Engineer: How does a small helical binder hold a site that mixes greasy side chains, charges of both signs and exposed loop backbone? The target is 4-carboxymuconolactone decarboxylase from Comamonadaceae, and the binder has 68 residues.

Target sequence: MRGNRFQPLTWDVMTPEQQAMTRAVLDGKRGSMQGPYNVLLRSPEVGQLAQQFGAQTRFNSSLPLALNELAILLVASDWTAQFVWWAHRRIAEDAGLSPALIQAIATGESVPDGLQPEVKAVHQFCSELLRDKKVSDTTYASAVSQFGERGVVDLMATMSYYTLVCMSLNVDGYPLPDGAQAELFLK

Starting design: GELTPEELEEIAEEADGMDEPARMDLILKGDYDSNDPEVERAIKDALSPDESIRNAALYKLLVIERAQ

Folding the sequences together gives this model.
Amino acid sequence: MRGNRFQPLTWDVMTPEQQAMTRAVLDGKRGSMQGPYNVLLRSPEVGQLAQQFGAQTRFNSSLPLALNELAILLVASDWTAQFVWWAHRRIAEDAGLSPALIQAIATGESVPDGLQPEVKAVHQFCSELLRDKKVSDTTYASAVSQFGERGVVDLMATMSYYTLVCMSLNVDGYPLPDGAQAELFLK
Amino acid sequence: GELTPEELEEIAEEADGMDEPARMDLILKGDYDSNDPEVERAIKDALSPDESIRNAALYKLLVIERAQ
């Protein structure tokens, strides 16, 4: 798959730095240049740092998988990034995130009652930060109580990395796979 | 699809003769299912410095491409 703006590169037209980035991405757990990495390949030094940062946020976070995926879904919803949503909704469901919560995020409806404290803490932290560009003392205290200072930093790292991903894909006009439907409401 | 013994032999010769650009373009062109463990391993092995491991992986990737 490719977007509307960044054409895939063949190996021979890549610079040595682009080739090095490509090997790093393919050798990592991602195993593919799909999505943002074709875009980032145009600045391979940035792309190398981004793939390392992305690997850290995806595979070495202190946050449980379901909570890390919740943060990703909230960023994707904020950016109306249909591909990021499509790719991560299944991962979030498989990790046990409530389908009712996922639906509420996709549509902008009220979150369901009875969320576990750790889920509520992530949702409130991400929602305030995305909306207000800061968090209240109460929201910060709740996040630290659930996850510690490391968990708060890991949460912000995930949000920051996926903001870069969403920007890259939205600028590229990156499509959904054939047969997939857009689930995020336009904002 | 169904590959004949002759097609499989041609694929084996192609895998053995691939230079680095051809190998990398084979890896890069595919919308491979990164969740398939056999595909994931073949991509890693195609990057191997060991020619025997690499050629076996390239054979698998070419068969996947041609069997469609």
């Amino acid at each position: 798959m490719r977007g509307n703006r960044f054409q895939p590169l063949t190996w021979d037209v890549m610079t040595p730095e682009q080739q090095a980035m490509t090997r790093a991405v393919l050798d990592g757990k991602r195993g593919s240049m799909q999505g943002p990495y074709n875009v980032l390949l145009r600045s391979p030094e940035v792309g190398q740092l981004a793939q390392q940062f992305g690997a850290q946020t995806r595979f070495n976070s202190s946050l449980p998988l379901a909570l890390n995926e919740l943060a990703i879904l909230l960023v994707a919803s904020d950016w109306t990034a249909q591909f990021v949503w499509w790719a991560h909704r299944r991962i979030a469901e498989d990790a046990g995130l409530s389908p009712a919560l996922i639906q509420a995020i996709a549509t902008g409806e009220s979150v369901p009652d009875g969320l576990q404290p750790e889920v509520k803490a992530v949702h409130q932290f991400c929602s305030e930060l995305l909306r207000d560009k800061k968090v209240s003392d109460t929201t910060y205290a709740s996040a630290v109580s659930q996850f510690g200072e490391r968990g708060v930093v890991d949460l912000m790292a995930t949000m920051s990395y996926y903001t870069l991903v969403c920007m890259s894909l939205n600028v590229d006009g990156y499509p959904l796979p054939d047969g997939a439907q857009a689930e995020l409401f336009l904002k | 699809g169904e590959l004949t013994p002759e097609e499989l032999e041609e694929i084996a010769e192609e895998a053995d003769g691939m230079d680095e650009p051809a190998r990398m373009d084979l890896i890069l062109k595919g919308d491979y299912d990164s969740n398939d463990p056999e595909v994931e391993r073949a991509i890693k092995d195609a990057l191997s410095p060991d020619e025997s491991i690499r050629n076996a992986a390239l054979y698998k990737l070419l068969v996947i491409e041609r069997a469609q």

Analyst: The starting design meets the site mainly with its second and third helices, and each candidate is compared with the best design so far. All structures and binding effects here are computed, not measured.

Engineer: Take E to F at position 40, in the binder's third helix. The glutamate has no steady contact with the target.

Analyst: That substitution is predicted to strengthen binding, and it is carried forward. F40 rests against target K29 and G31. The flat ring probably suits this loop because glycine leaves the backbone accessible and lysine offers a hydrocarbon stem.

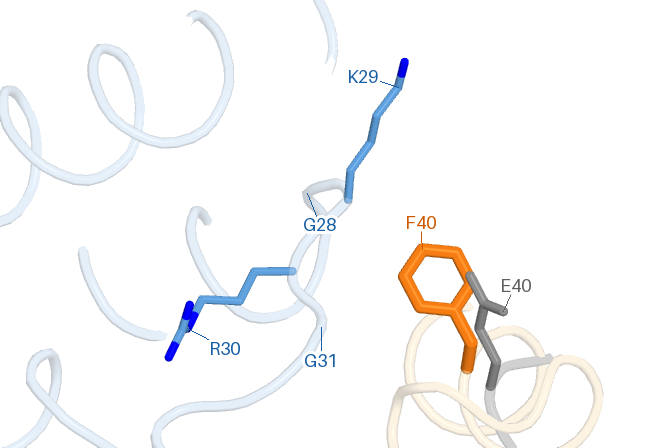
E to F at position 40 beside target G28, K29, R30 and G31, with the old side chain gray, the new one orange and target residues blue. These views use one predicted model apiece and draw its polar contacts as dashes; the discussion ignores those that don't recur across predictions.

Engineer: What about G to D at position 1? This glycine, at the start of the binder, makes no lasting contact.

Analyst: Predicted binding is essentially unchanged, so glycine stays. The aspartate finds no partner either, and its charge is presumably too far from the target to matter.

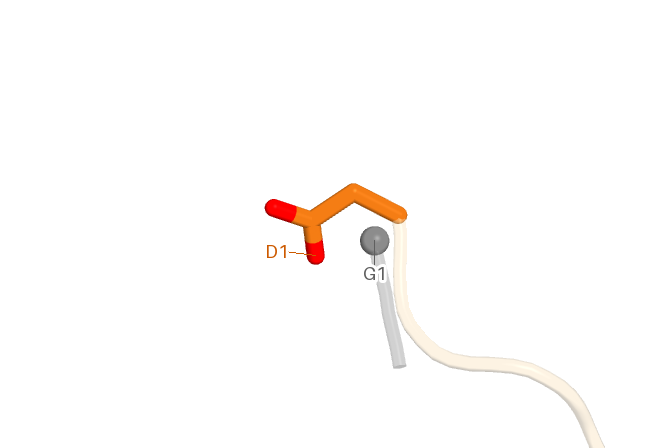
G to D at position 1, with no target residue near enough to draw.

Engineer: In the second helix, binder E20 lies against target W11 and forms a salt bridge with target R23. What does E to D at position 20 do?

Analyst: It gives a poorer predicted binder. D20 holds neither contact, and the binder's own R23 now sits near the target's R23, positive beside positive. Aspartate keeps the charge but is one carbon shorter, so reach seems to matter.

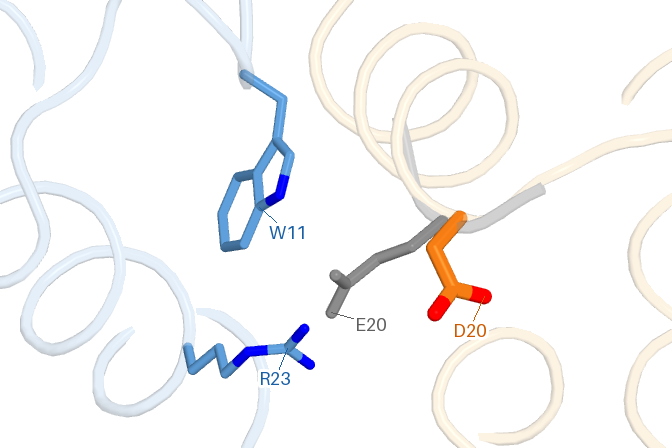
E to D at position 20, with target W11 and R23.

Engineer: Binder I27, on the same helix, touches target L26. How does I to L at position 27 fare?

Analyst: The calculation favors it, and this candidate becomes the best design so far. L27 still meets target L26, while binder L28 gains contact with target M14 and binder S34 with target G31. Leucine branches farther from the backbone and generally suits helices better, which may help the neighboring surfaces settle together.

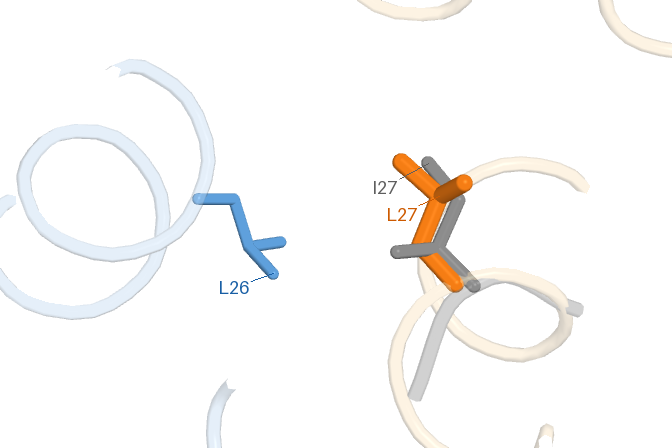
I to L at position 27, with target L26.

Engineer: Binder D25, also in the second helix, leans on target T10 and hydrogen-bonds to the backbone of target W11. What happens with D to F at position 25?

Analyst: The candidate is predicted to bind far more weakly. F25 has no steady contact, and although binder L28 picks up target W11, the contacts with target M14 and G31 that came with L27 disappear. A phenyl ring cannot replace the carboxylate's hydrogen bond, which is the likely cost.

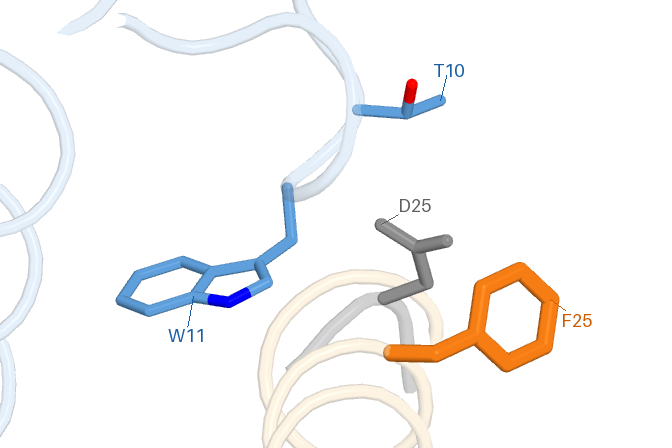
D to F at position 25, with target T10 and W11.

Engineer: And E to R at position 20? In the best design so far, the glutamate's steady contact is its salt bridge to target R23.

Analyst: This is strongly disfavored by the calculation. R20 lies against target W11 but brings a positive charge close to target R23, and binder S34 slips off target G31. Trading attraction for repulsion plausibly explains why this costs more than shortening the acid.

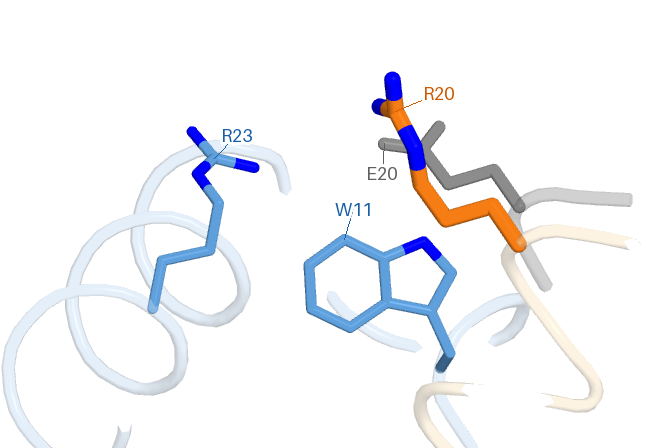
E to R at position 20, beside target W11 and R23.

Engineer: Consider D to W at position 25, replacing the aspartate that touches target T10 and bonds to the W11 backbone.

Analyst: The substitution is predicted to weaken binding greatly. W25 still touches target T10, but the hydrogen bond is gone, as is the contact between binder L28 and target M14. Binder L28 gains a backbone hydrogen bond with target M1, and binder D31 a salt bridge with target R2. Apparently these cannot make up for losing the acceptor at position 25.

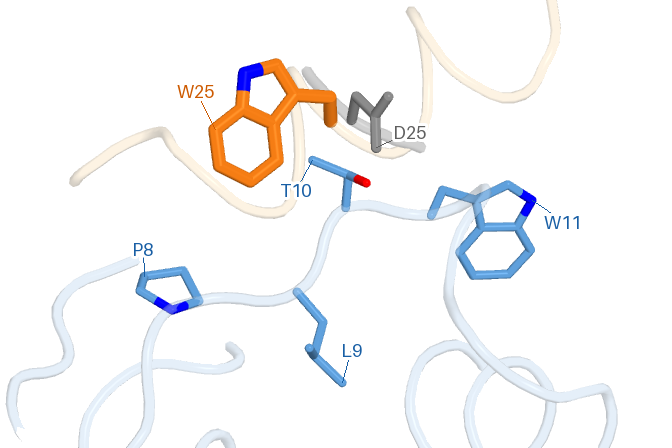
D to W at position 25, with target P8, L9, T10 and W11.

Engineer: In the third helix, binder K44 forms a salt bridge with target D27 and hydrogen-bonds to its backbone. What comes of K to W at position 44?

Analyst: A much poorer predicted binder. Its placement on the target is uncertain, so new contacts cannot be described. Tryptophan lacks lysine's charge and flexible reach, and may be too bulky here, but that explanation is tentative.

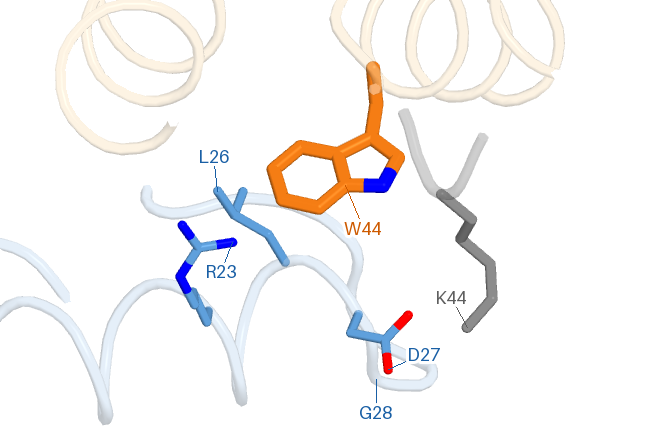
K to W at position 44, with the variant laid onto the earlier design's pose beside target R23, L26, D27 and G28.

Engineer: Binder L27 sits against target L26. How about L to K at position 27?

Analyst: Predicted binding falls sharply, and no reliable arrangement of the complex emerges. Both isoleucine and leucine give target L26 a nonpolar partner, so the price of burying a charge is a reasonable guess at the cause.

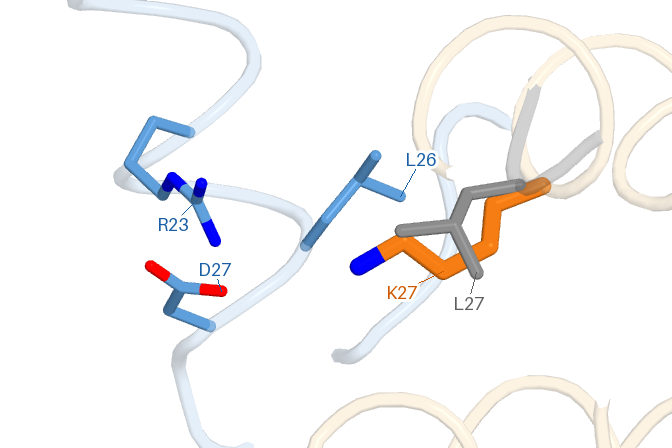
L to K at position 27, with target R23, L26 and D27.

Engineer: Its neighbor, binder L28, touches target M14, T22 and M33. What does L to A at position 28 do?

Analyst: The calculation rates the candidate about the same, and leucine stays. A28 reaches only target M33. The lost contacts do not explain the even result, though it suggests that the leucine side chain contributes less than its central place implies.

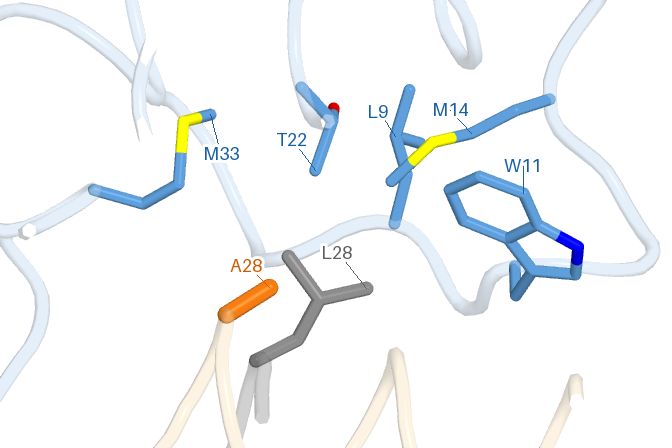
L to A at position 28, among target L9, W11, M14, T22 and M33.

Engineer: Binder P21, early in the second helix, nestles against target W11 and D12. What about P to Y at position 21?

Analyst: It is predicted to weaken binding. Y21 keeps both partners, binder L28 gains target W11, and the backbone of binder G30 hydrogen-bonds to target Q34. However, binder D25 loses its contact with target T10. The larger ring may disturb the fit around D25, or proline's rigidity may help shape the start of the helix.

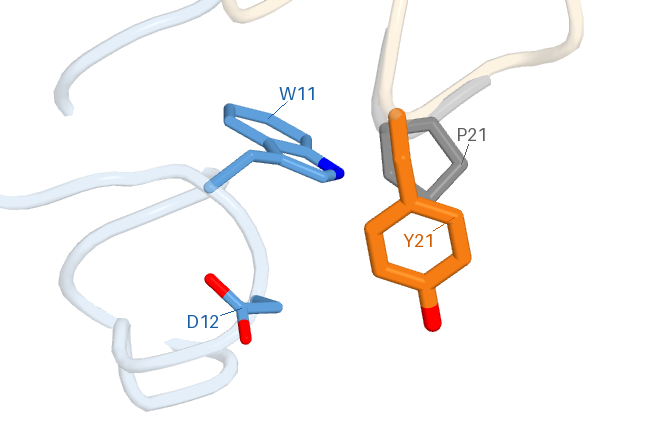
P to Y at position 21, with target W11 and D12.

Engineer: Suppose the substitution is E to F at position 20, where the glutamate pairs with target R23.

Analyst: That candidate is predicted to bind more weakly. F20 lies against target W11 and R23 without a salt bridge. Elsewhere, binder K44 gains a hydrogen bond to the backbone of target L26, while binder S34 and L47 lose target G31 and D27, respectively. Taken with aspartate and arginine, this suggests that the position needs both negative charge and length.

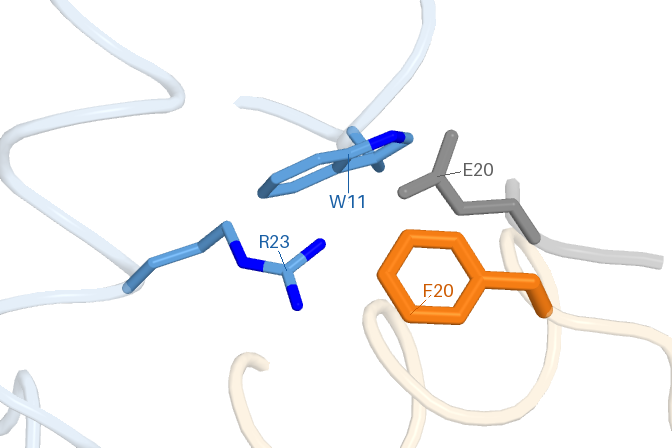
E to F at position 20, next to target W11 and R23.

Engineer: Binder F40 covers target K29 and G31. How does F to P at position 40 turn out?

Analyst: The calculation disfavors it. P40 makes no lasting contact, and binder S34 loses both its contact with target G31 and a hydrogen bond to the backbone of target R30. Removing the ring probably loosens the hold on this loop, and proline may also distort the third helix.

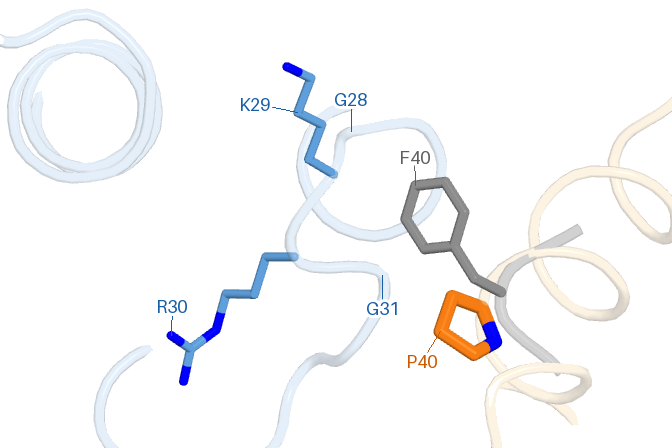
F to P at position 40, with target G28, K29, R30 and G31.

Engineer: Binder K29, at the end of the second helix, has no steady partner on the target. What about K to F at position 29?

Analyst: This candidate is predicted to bind far more tightly and becomes the best design so far. F29 fits against target M1, P8, L9 and T10, and the backbones of binder L28 and target M1 form a hydrogen bond. Binder L28 gives up target M14, and binder S34 lets go of target R30 and G31. Covering the largely nonpolar patch near the target's N terminus appears to outweigh those losses.

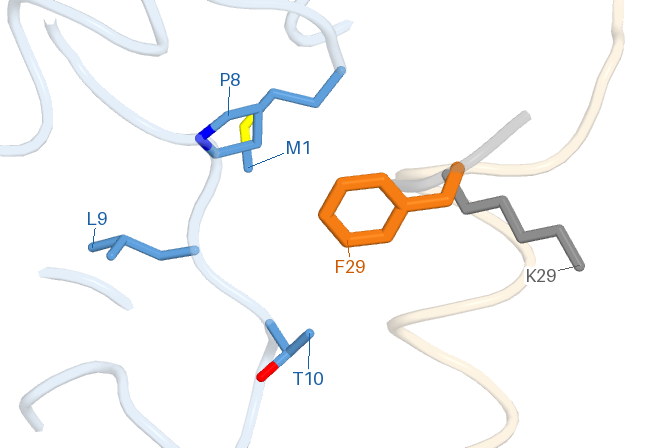
K to F at position 29, with target M1, P8, L9 and T10.

Engineer: With that ring against target M1, P8, L9 and T10, what does F to L at position 29 do?

Analyst: It makes a poorer predicted binder. L29 touches only target P8, although binder L28 regains target M14 and binder S34 its hydrogen bond to target R30. Being nonpolar seems insufficient, since leucine does not span the patch as the broad ring does.

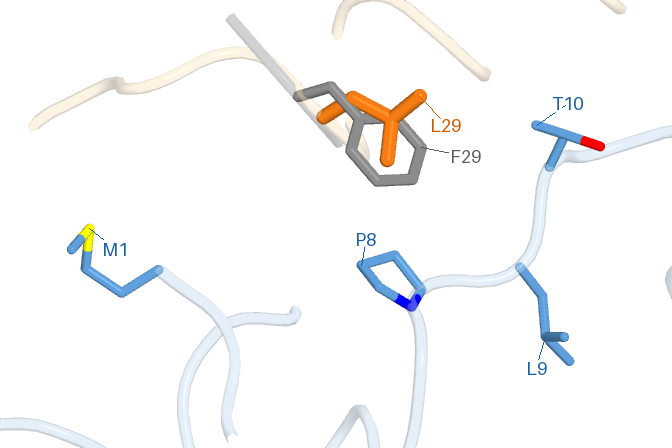
F to L at position 29, beside target M1, P8, L9 and T10.

Engineer: How does D to F at position 25 fare with F29 present? The aspartate still touches target T10 and bonds to the W11 backbone.

Analyst: The calculation again disfavors it strongly. F25 does touch target T10 this time, but makes no hydrogen bond. Binder P21 loses target W11, and binder L28 loses target T22 and its backbone bond to target M1. Every aromatic replacement here removes the bond to W11, which points to that bond's importance, though added bulk may share the blame.

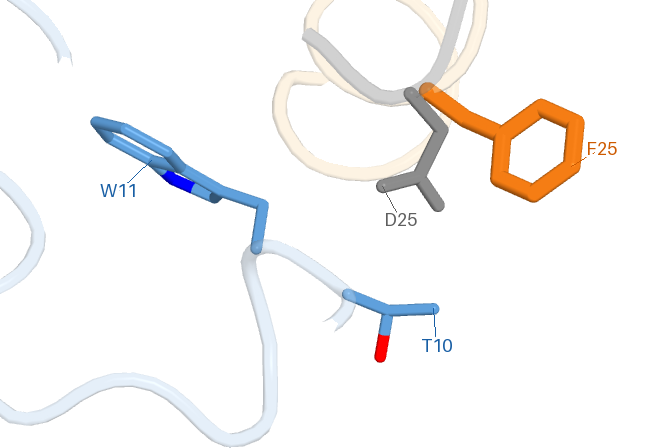
D to F at position 25, next to target T10 and W11.

Engineer: And F to D at position 29, replacing the ring that lies on target M1, P8, L9 and T10?

Analyst: Binding is predicted to weaken, so phenylalanine stays. D29 only grazes target M1. Binder L28 gains contact with target M1 but loses target T22, and binder S34 recovers its bond to the target R30 backbone. A short, charged side chain probably leaves the patch uncovered.

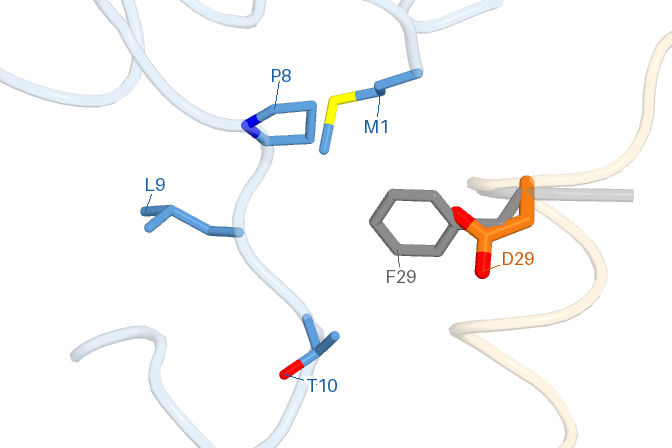
F to D at position 29, with target M1, P8, L9 and T10.

Engineer: Which design comes out best overall?

Analyst: The one combining E to F at position 40, I to L at position 27 and K to F at position 29. It is a far better predicted binder than the start, and its interface is modelled with confidence.

Final design: GELTPEELEEIAEEADGMDEPARMDLLLFGDYDSNDPEVFRAIKDALSPDESIRNAALYKLLVIERAQ

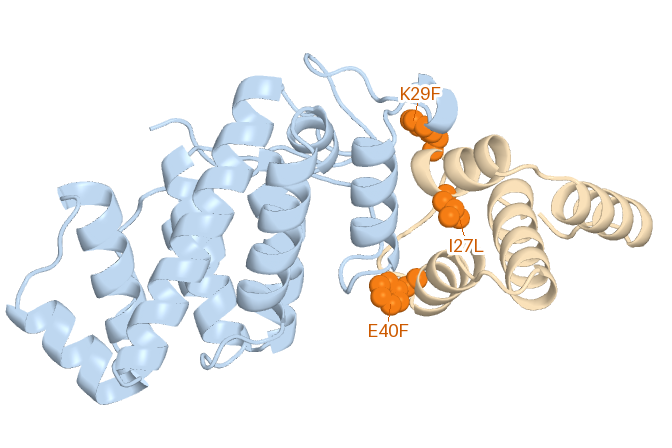
The whole final complex, with the target pale blue, the binder pale orange and side chains that differ from the start as orange spheres.

Engineer: So what does this target want from a binder?

Analyst: The predictions favor phenylalanine at binder position 29, across target M1, P8, L9 and T10, and at position 40, along the target loop from K29 to G31. They favor leucine at position 27 against target L26, and proline over tyrosine at position 21 against target W11 and D12. Binder M24, I43 and L47 add nonpolar contacts, though no candidate tests them, and position 28 tolerates alanine.

The predictions also favor keeping specific polar partners: glutamate at position 20 to reach target R23, aspartate at 25 for the target W11 backbone, and lysine at 44 for the backbone around target D27 and G28. They argue against aromatic rings at those polar positions, a shorter or positive side chain at 20, lysine at 27, proline at 40, and smaller or charged residues at 29. In this series, a ring improves predicted binding where it replaces an idle side chain and finds surface to cover, and worsens it where it displaces a salt bridge or hydrogen bond.